Q: The target is the ribonuclease VapC from Synechococcales, with this sequence: MSLPLALDTNVLVRLLTNDDPEQAERAAHLIDGSSACFVPITVTLELEWVLRGAYRLSPEVVIRAFEGLMAIPQVHLEHDDQVLNALEWHRHGLDFADSLHLARSEGCRALISFDRSLARCAAGLGLTPAVEEP

The starting minibinder is: DEEREERRRRLVAYIQLMFAIQLPGLPPEIYRRLLDEARDLAEEVAGEEVTWRTAQEIYDRIVAAYRRAQQ

The two are predicted to dock like this:
């Protein structure tokens, strides 16, 4: 079994947006020939930021794009269960980065933040760990 | 077989990506219906090698039919 290939943000952007059809096809061809591709969680975070900021995609579009990416059998996102939770919380209005931070805080007593809006939204959704001010 | 199921899943995932980006703003019910159509078509062709071009062809067929129904 060969080692998995790690996919950088720009490769995923070409595939998802298809703004350069030739590069999108090259990215897909690489995936087609691979037994496993890995997406580091830092790339996941950067990808959402790029799609939202540079491509001005709505949360709905970004979430659907992640769902499609994660449906590719060869593609494995680091801590994908936590990413799925973050996507669901994002669907309910929480910022994606905040959602991912909270999901990654699994097992902690609390996520400490000065962001009162984050604390209220997380509490309203019943999320754990609790989000608390210092 | 396992290879055929993997090809089918990959094909559907590629088409799902195309819907997400190239046809944004679909109501959730319509999005689900078009994905179901993609799954049905993918089942028909998963016995063959699946590529990005295969996914694009199926996507184009589904979108064309959808747009005709909107007229």
């Amino acid at each position: 079994m060969s080692l998995p290939l790690a996919l950088d943000t720009n490769v995923l952007v070409r595939l998802l947006t298809n703004d350069d059809p030739e590069q999108a096809e090259r990215a897909a061809h690489l995936i087609d020939g691979s037994s496993a591709c890995f997406v580091p969680i830092t790339v996941t975070l950067e990808l959402e930021w790029v799609l939202r900021g540079a491509y001005r995609l709505s949360p709905e579009v970004v979430i659907r794009a992640f769902e499609g990416l994660m449906a590719i059998p060869q593609v494995h996102l680091e801590h994908d269960d936590q990413v799925l939770n973050a996507l669901e919380w994002h669907r309910h209005g929480l910022d994606f980065a905040d959602s991912l931070h909270l999901a990654r805080s699994e097992g902690c007593r609390a996520l400490i933040s000065f962001d009162r809006s984050l604390a209220r939204c997380a509490a309203g959704l019943g999320l754990t760990p609790a989000v608390e001010e210092p | 077989d396992e290879e055929r199921e993997e090809r089918r899943r990959r094909l559907v995932a590629y088409i799902q990506l195309m819907f997400a980006i190239q046809l944004p703003g679909l109501p959730p019910e319509i999005y689900r219906r078009l994905l179901d159509e993609a799954r049905d078509l993918a089942e028909e062709v998963a016995g063959e090698e699946v590529t990005w071009r295969t996914a694009q062809e199926i996507y184009d067929r589904i979108v064309a039919a959808y747009r005709r129904a909107q007229q």

A: All structures and changes in binding described here are computational predictions rather than experimental observations.

Q: What does R10K+A20E+Q22T do to the binder?

A: Predicted affinity falls sharply. Originally, R10 forms a salt bridge with target D32, A20 rests against target R64 and A65, and Q22 grazes target N18. The variant cannot be placed reliably, so its contacts are unknown and no single swap can be blamed.

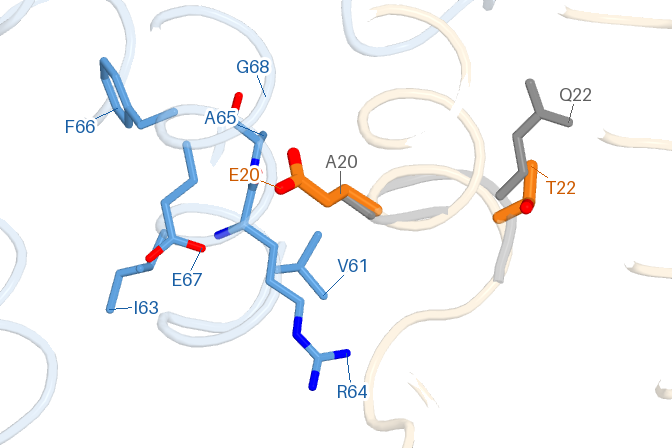
A20E and Q22T overlaid on the earlier pose near target R64 and A65, with old side chains gray, new ones orange and target residues blue. Each close-up shows one of several predicted models, with close polar atoms joined by dashes; some don't hold up in repeat predictions, and the text doesn't count them.

Q: What about A20L+I21M+P28D?

A: The modelled interaction gets much weaker. M21 keeps isoleucine's contacts with target L16 and T17, while D28 pairs with target R64 but approaches the like-charged E60. Binder L20 and L17 both lose target A65, and Q16 loses target G68. Leucine may be too bulky at position 20 for the helices to sit closely.

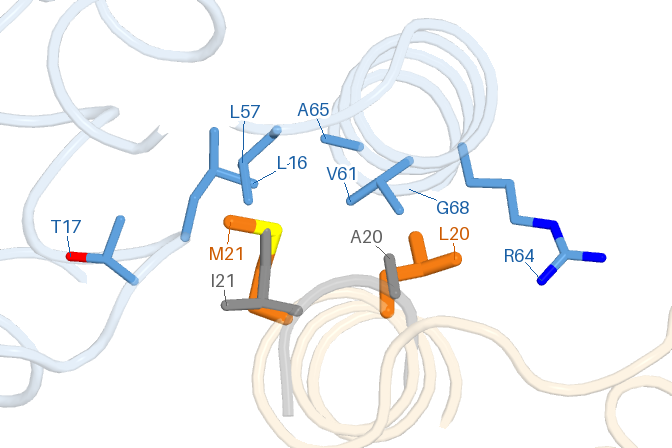
I21M and A20L beside target L16, T17, R64 and A65.

Q: How does A13K+L26M fare?

A: It is disfavored by the calculation. A13 lies against target A71 and I72, and L26's backbone hydrogen-bonds to target R64, but neither replacement holds a lasting contact. The binder repositions, gaining target L16 and T17 through Q22 while its first helix lets go of target P73 and loses R10's packing against D32. A long, charged lysine may not fit where alanine does.

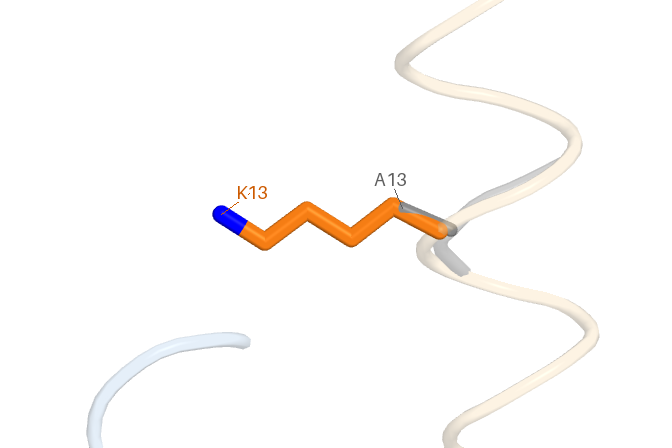
A13K, with the old binder overlaid on the new pose and no target residue near enough to draw.

Q: And E6K+R10K+I21P?

A: This variant is expected to be a weaker binder. K10 preserves the salt bridge to target D32 and reaches target P73, which K6 now only brushes. P21 retains little of isoleucine's packing against target L16 and T17. Proline also tends to distort helices, which could explain why binder L17 loses target A65.

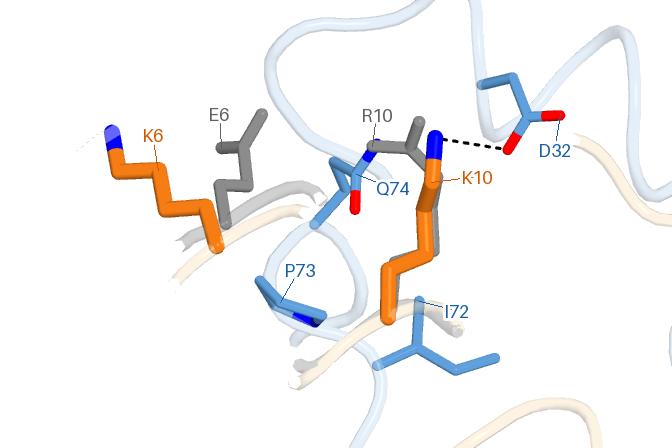
R10K and E6K near target D32 and P73.

Q: What happens with Y14I+A20S+W52Y?

A: Predicted affinity rises, and this becomes the baseline. In the binder's first helix, I14 gives up tyrosine's hydrogen bonds to target A28 and D32 and lies against A71 and I72, while S20 hydrogen-bonds to target R64. In the third helix, Y52 keeps tryptophan's contacts with target L15 and A28, adds I72, and hydrogen-bonds to the L15 backbone and, through its own backbone, to D32.

The binder settles differently, with R10 now bonding to the backbone of target A71. The smaller residue at 14 may make room for Y52, though the swaps are not tested separately.

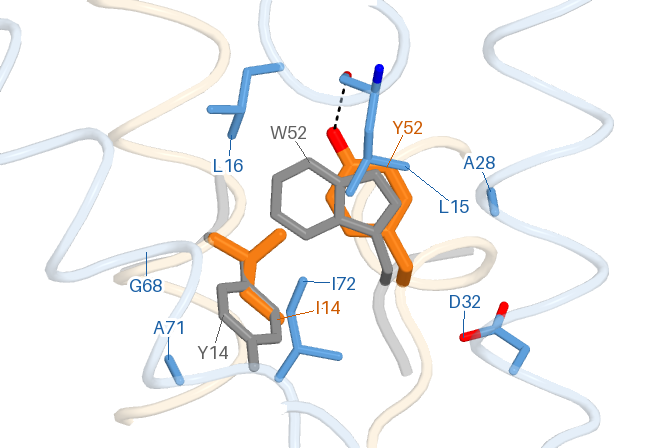
W52Y and Y14I near target L15, A28, D32 and I72, with the old binder overlaid on the new pose.

Q: What does R53L do on that baseline?

A: Predicted affinity is essentially unchanged, so arginine stays. Leucine gives up the salt bridge to target E25, lies against target A28, H29 and D32, and keeps the backbone hydrogen bond to D32. The added packing may offset the lost charge pair.

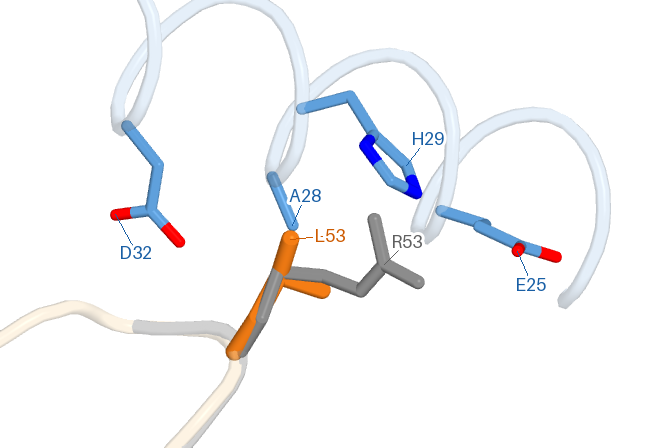
R53L beside target E25, A28, H29 and D32.

Q: And I21V?

A: This swap is predicted to strengthen binding and joins the baseline. Valine loses target L16 but keeps T17 and L57, and the neighboring binder S20 now nestles against target R64. Being one carbon smaller than isoleucine, valine may let this end of the helix seat more snugly.

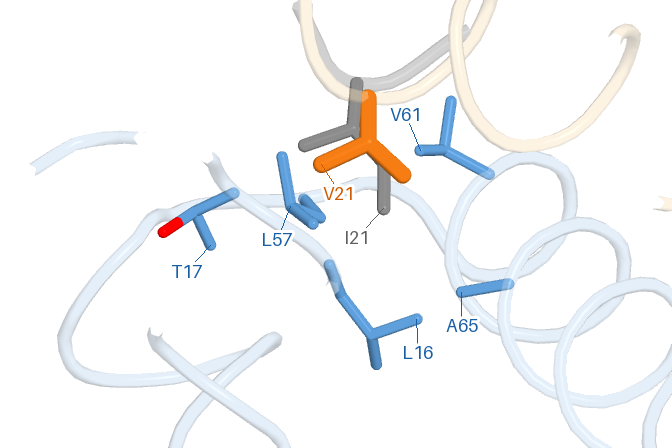
I21V among target L16, T17, L57 and V61.

Q: What comes of I14V+Q16E+V50F?

A: The modelled interaction is about as strong as before, and the baseline stands. V14 only skims target A71 and I72, where isoleucine makes firm contact. Meanwhile, E16 forms a salt bridge with target R64, and the loop residue F50 reaches target I72 as well as P73. These gains and losses may cancel.

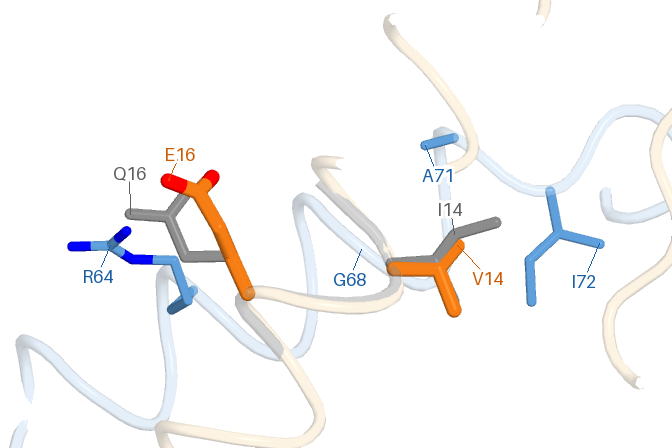
I14V and Q16E near target R64, G68, A71 and I72.

Q: How about A13G+R53Y?

A: The calculation strongly disfavors it, and gives no dependable placement. In the baseline, A13 lightly touches target E67, G68 and A71, while R53 makes polar bonds to target E25, H29 and D32. Glycine could loosen the first helix, and tyrosine cannot form the salt bridge, although the leucine variant manages without it.

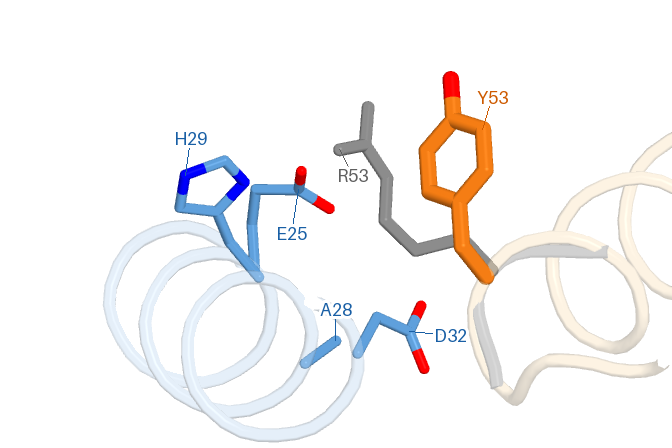
R53Y overlaid on the earlier pose near target E25, H29 and D32.

Q: What is the result of R10V+V50A?

A: A much weaker binder is expected, with its position on the target uncertain. Baseline R10 hydrogen-bonds to the backbone of target A71, and V50 rests on target P73. Valine has no side-chain donor and alanine has less reach, so both holds on this patch may be lost.

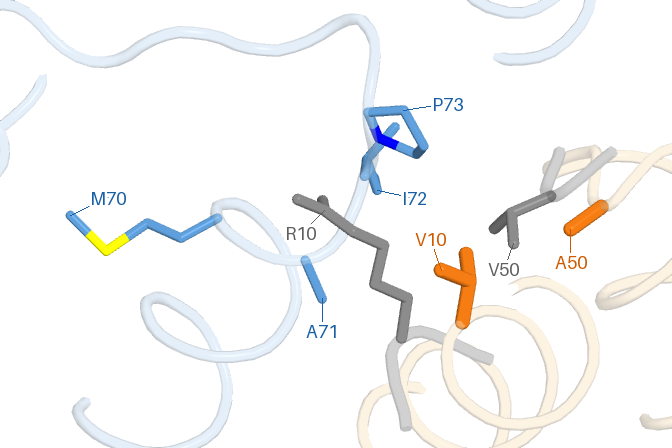
R10V and V50A near target A71 and P73.

Q: And A13Q+T51A?

A: Predicted affinity falls steeply, and no trustworthy arrangement emerges. Glutamine might crowd target E67, G68 and A71, which A13 faces, while alanine might lose the contact between loop residue T51 and target D32. Either could be responsible.

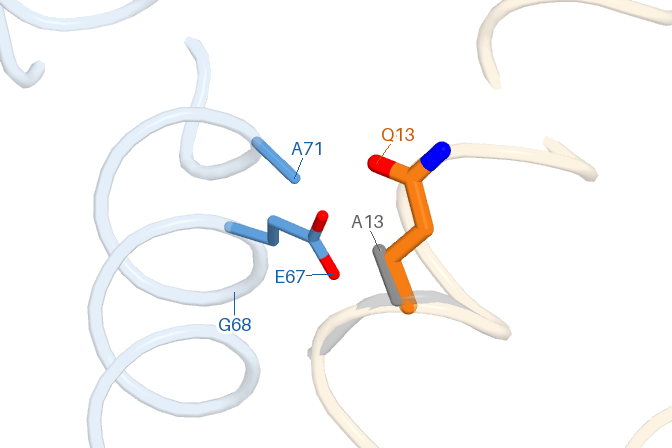
A13Q overlaid on the earlier pose near target E67, G68 and A71.

Q: What does A13G+T51E+Y52E do?

A: It is predicted to weaken binding greatly, leaving the complex ill-defined. It removes the Y52 ring from target L15, A28 and I72 and introduces two negative charges where the baseline meets target D32. Lost packing and repulsion are plausible causes, as is a more flexible helix with G13.

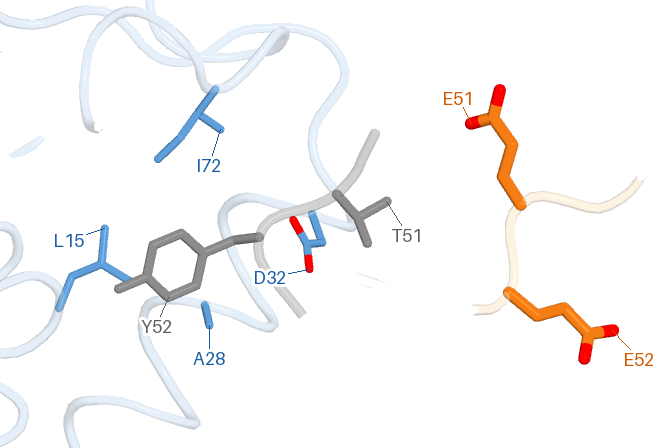
Y52E and T51E overlaid on the earlier pose near target L15, A28, D32 and I72.

Q: What about Y52H alone?

A: The modelled interaction gets far weaker. Histidine still touches target L15 and A28 and keeps the backbone bond to D32, but loses both I72 and the hydrogen bond to the L15 backbone. Tyrosine's longer reach and hydroxyl group appear to matter here.

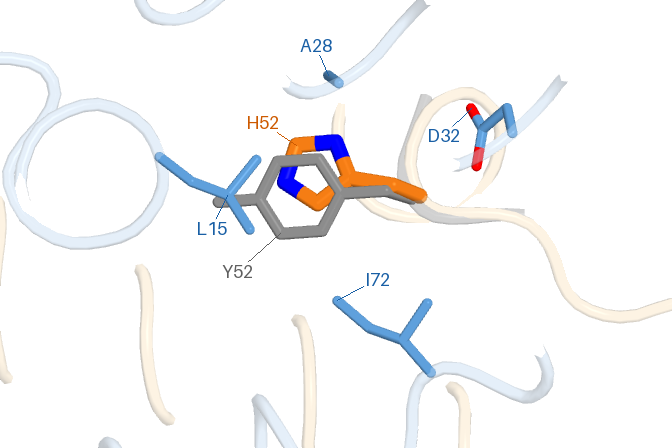
Y52H among target L15, A28, D32 and I72.

Q: How does Q16R+L17H turn out?

A: It is favored by the calculation and becomes the baseline. Where glutamine only grazes target R64, R16 lies along it despite their like charges and forms a salt bridge with target E67. H17 keeps leucine's contacts with target L16, A65 and G68. Binder V21 also gains target V61, and R53 gains target A28. The salt bridge is a plausible contributor, but neither swap is isolated.

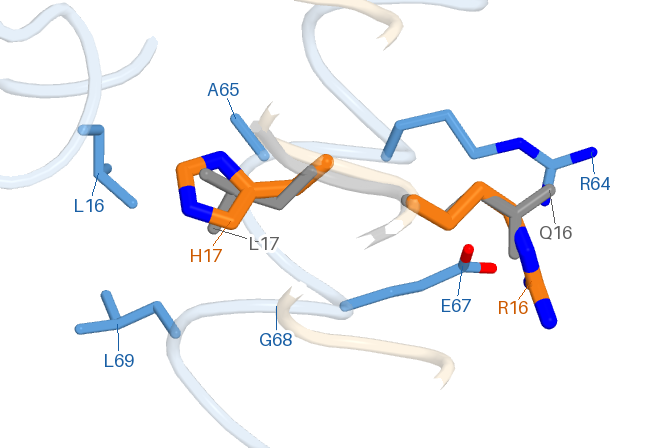
L17H and Q16R beside target L16, R64, A65, E67 and G68.

Q: And T51V+Y52H+R53H?

A: Predicted affinity falls a long way, and the binder has no credible placement. These positions normally meet target D32, with Y52 also reaching L15 and I72, and R53 reaching E25 and H29. Y52H alone is heavily disfavored on the previous baseline, so it may be enough to explain this.

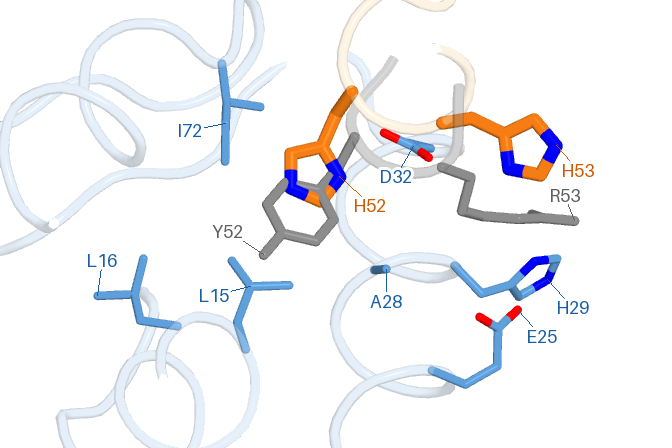
Y52H and R53H overlaid on the earlier pose near target L15, E25, H29 and D32.

Q: What does L11F change?

A: The calculation shows no real difference, and the swap is not kept. Although position 11 is in the first helix, neither leucine nor phenylalanine stays in contact with the target, which probably explains the indifference.

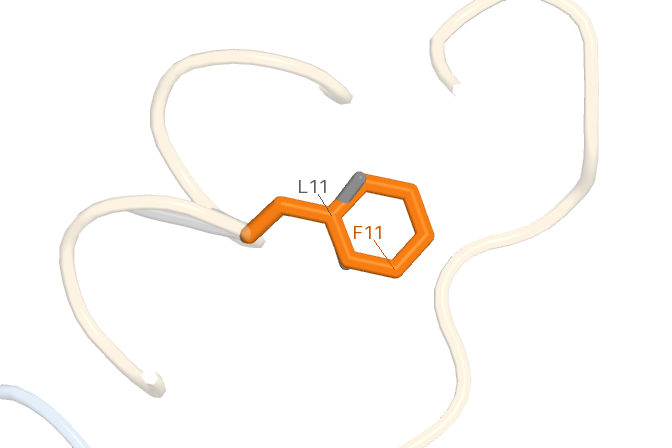
L11F, with no target residue near enough to draw.

Q: What about Y52Q?

A: It is expected to be a far weaker binder. Like histidine, glutamine keeps target L15, A28 and D32 but loses I72 and the bond to the L15 backbone. Binder R53 also slips off target A28. Hydrogen-bonding ability seems insufficient without tyrosine's size and shape.

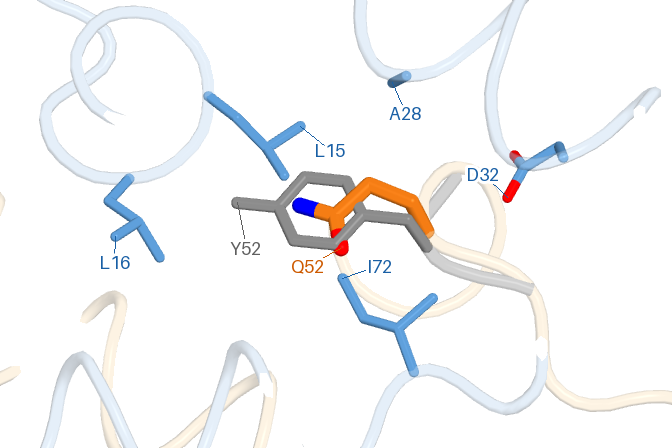
Y52Q among target L15, A28, D32 and I72.

Q: And I14Y+H17I+R53N?

A: The modelled interaction gets much weaker. Y14 regains its hydrogen bonds to target A28 and D32, and the binder moves, recovering some starting contacts while R10 loses target A71. I17 loses target A65, and N53 keeps only a faint touch on target E25 from arginine's network. Y14 may compete with Y52 for the same patch, though the other swaps also cost contacts.

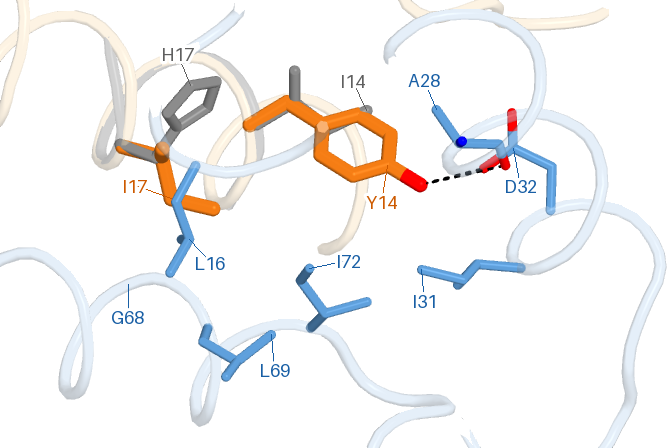
I14Y and H17I near target L16, A28, D32 and I72, with the old binder overlaid on the new pose.

Q: Which design is best overall?

A: The baseline carrying Y14I+Q16R+L17H+A20S+I21V+W52Y, which has a confidently modelled interface and is predicted to bind far more strongly than the start.

Its sequence is: DEEREERRRRLVAIIRHMFSVQLPGLPPEIYRRLLDEARDLAEEVAGEEVTYRTAQEIYDRIVAAYRRAQQ

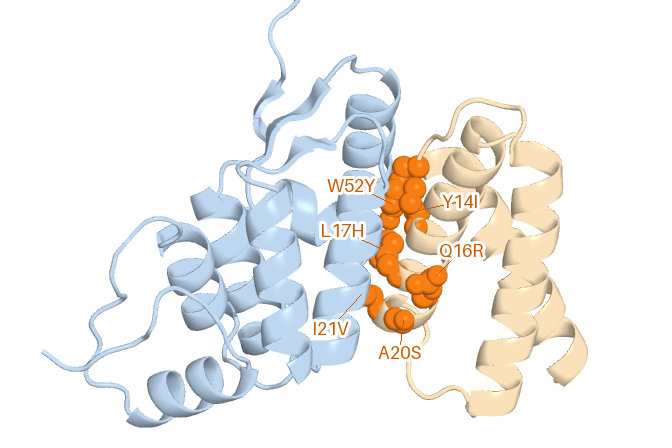
The final complex, with the target pale blue, the binder pale orange and side chains that differ from the start as orange spheres.

Q: What does this target want from a binder?

A: The predictions most clearly favor tyrosine at binder position 52, spanning target L15, A28 and I72 and bonding to the L15 backbone. Beside it, V50 and T51 cover target P73 and D32. Position 53 accepts either arginine for polar bonds or leucine for packing.

Along the first helix, they favor valine over isoleucine at 21, against target T17, L57 and V61. Support is less direct for R10 bonding to target A71, a compact hydrophobic residue at 14, R16 pairing with target E67, H17 against target L16, A65 and G68, and small residues at 13 and 20.

The clearest swaps to avoid are histidine or glutamine at 52. Judging from combined swaps, the predictions also disfavor glycine or long side chains at 13, larger residues at 20, proline at 21, shortening R10 and V50 together, and acidic residues facing target D32.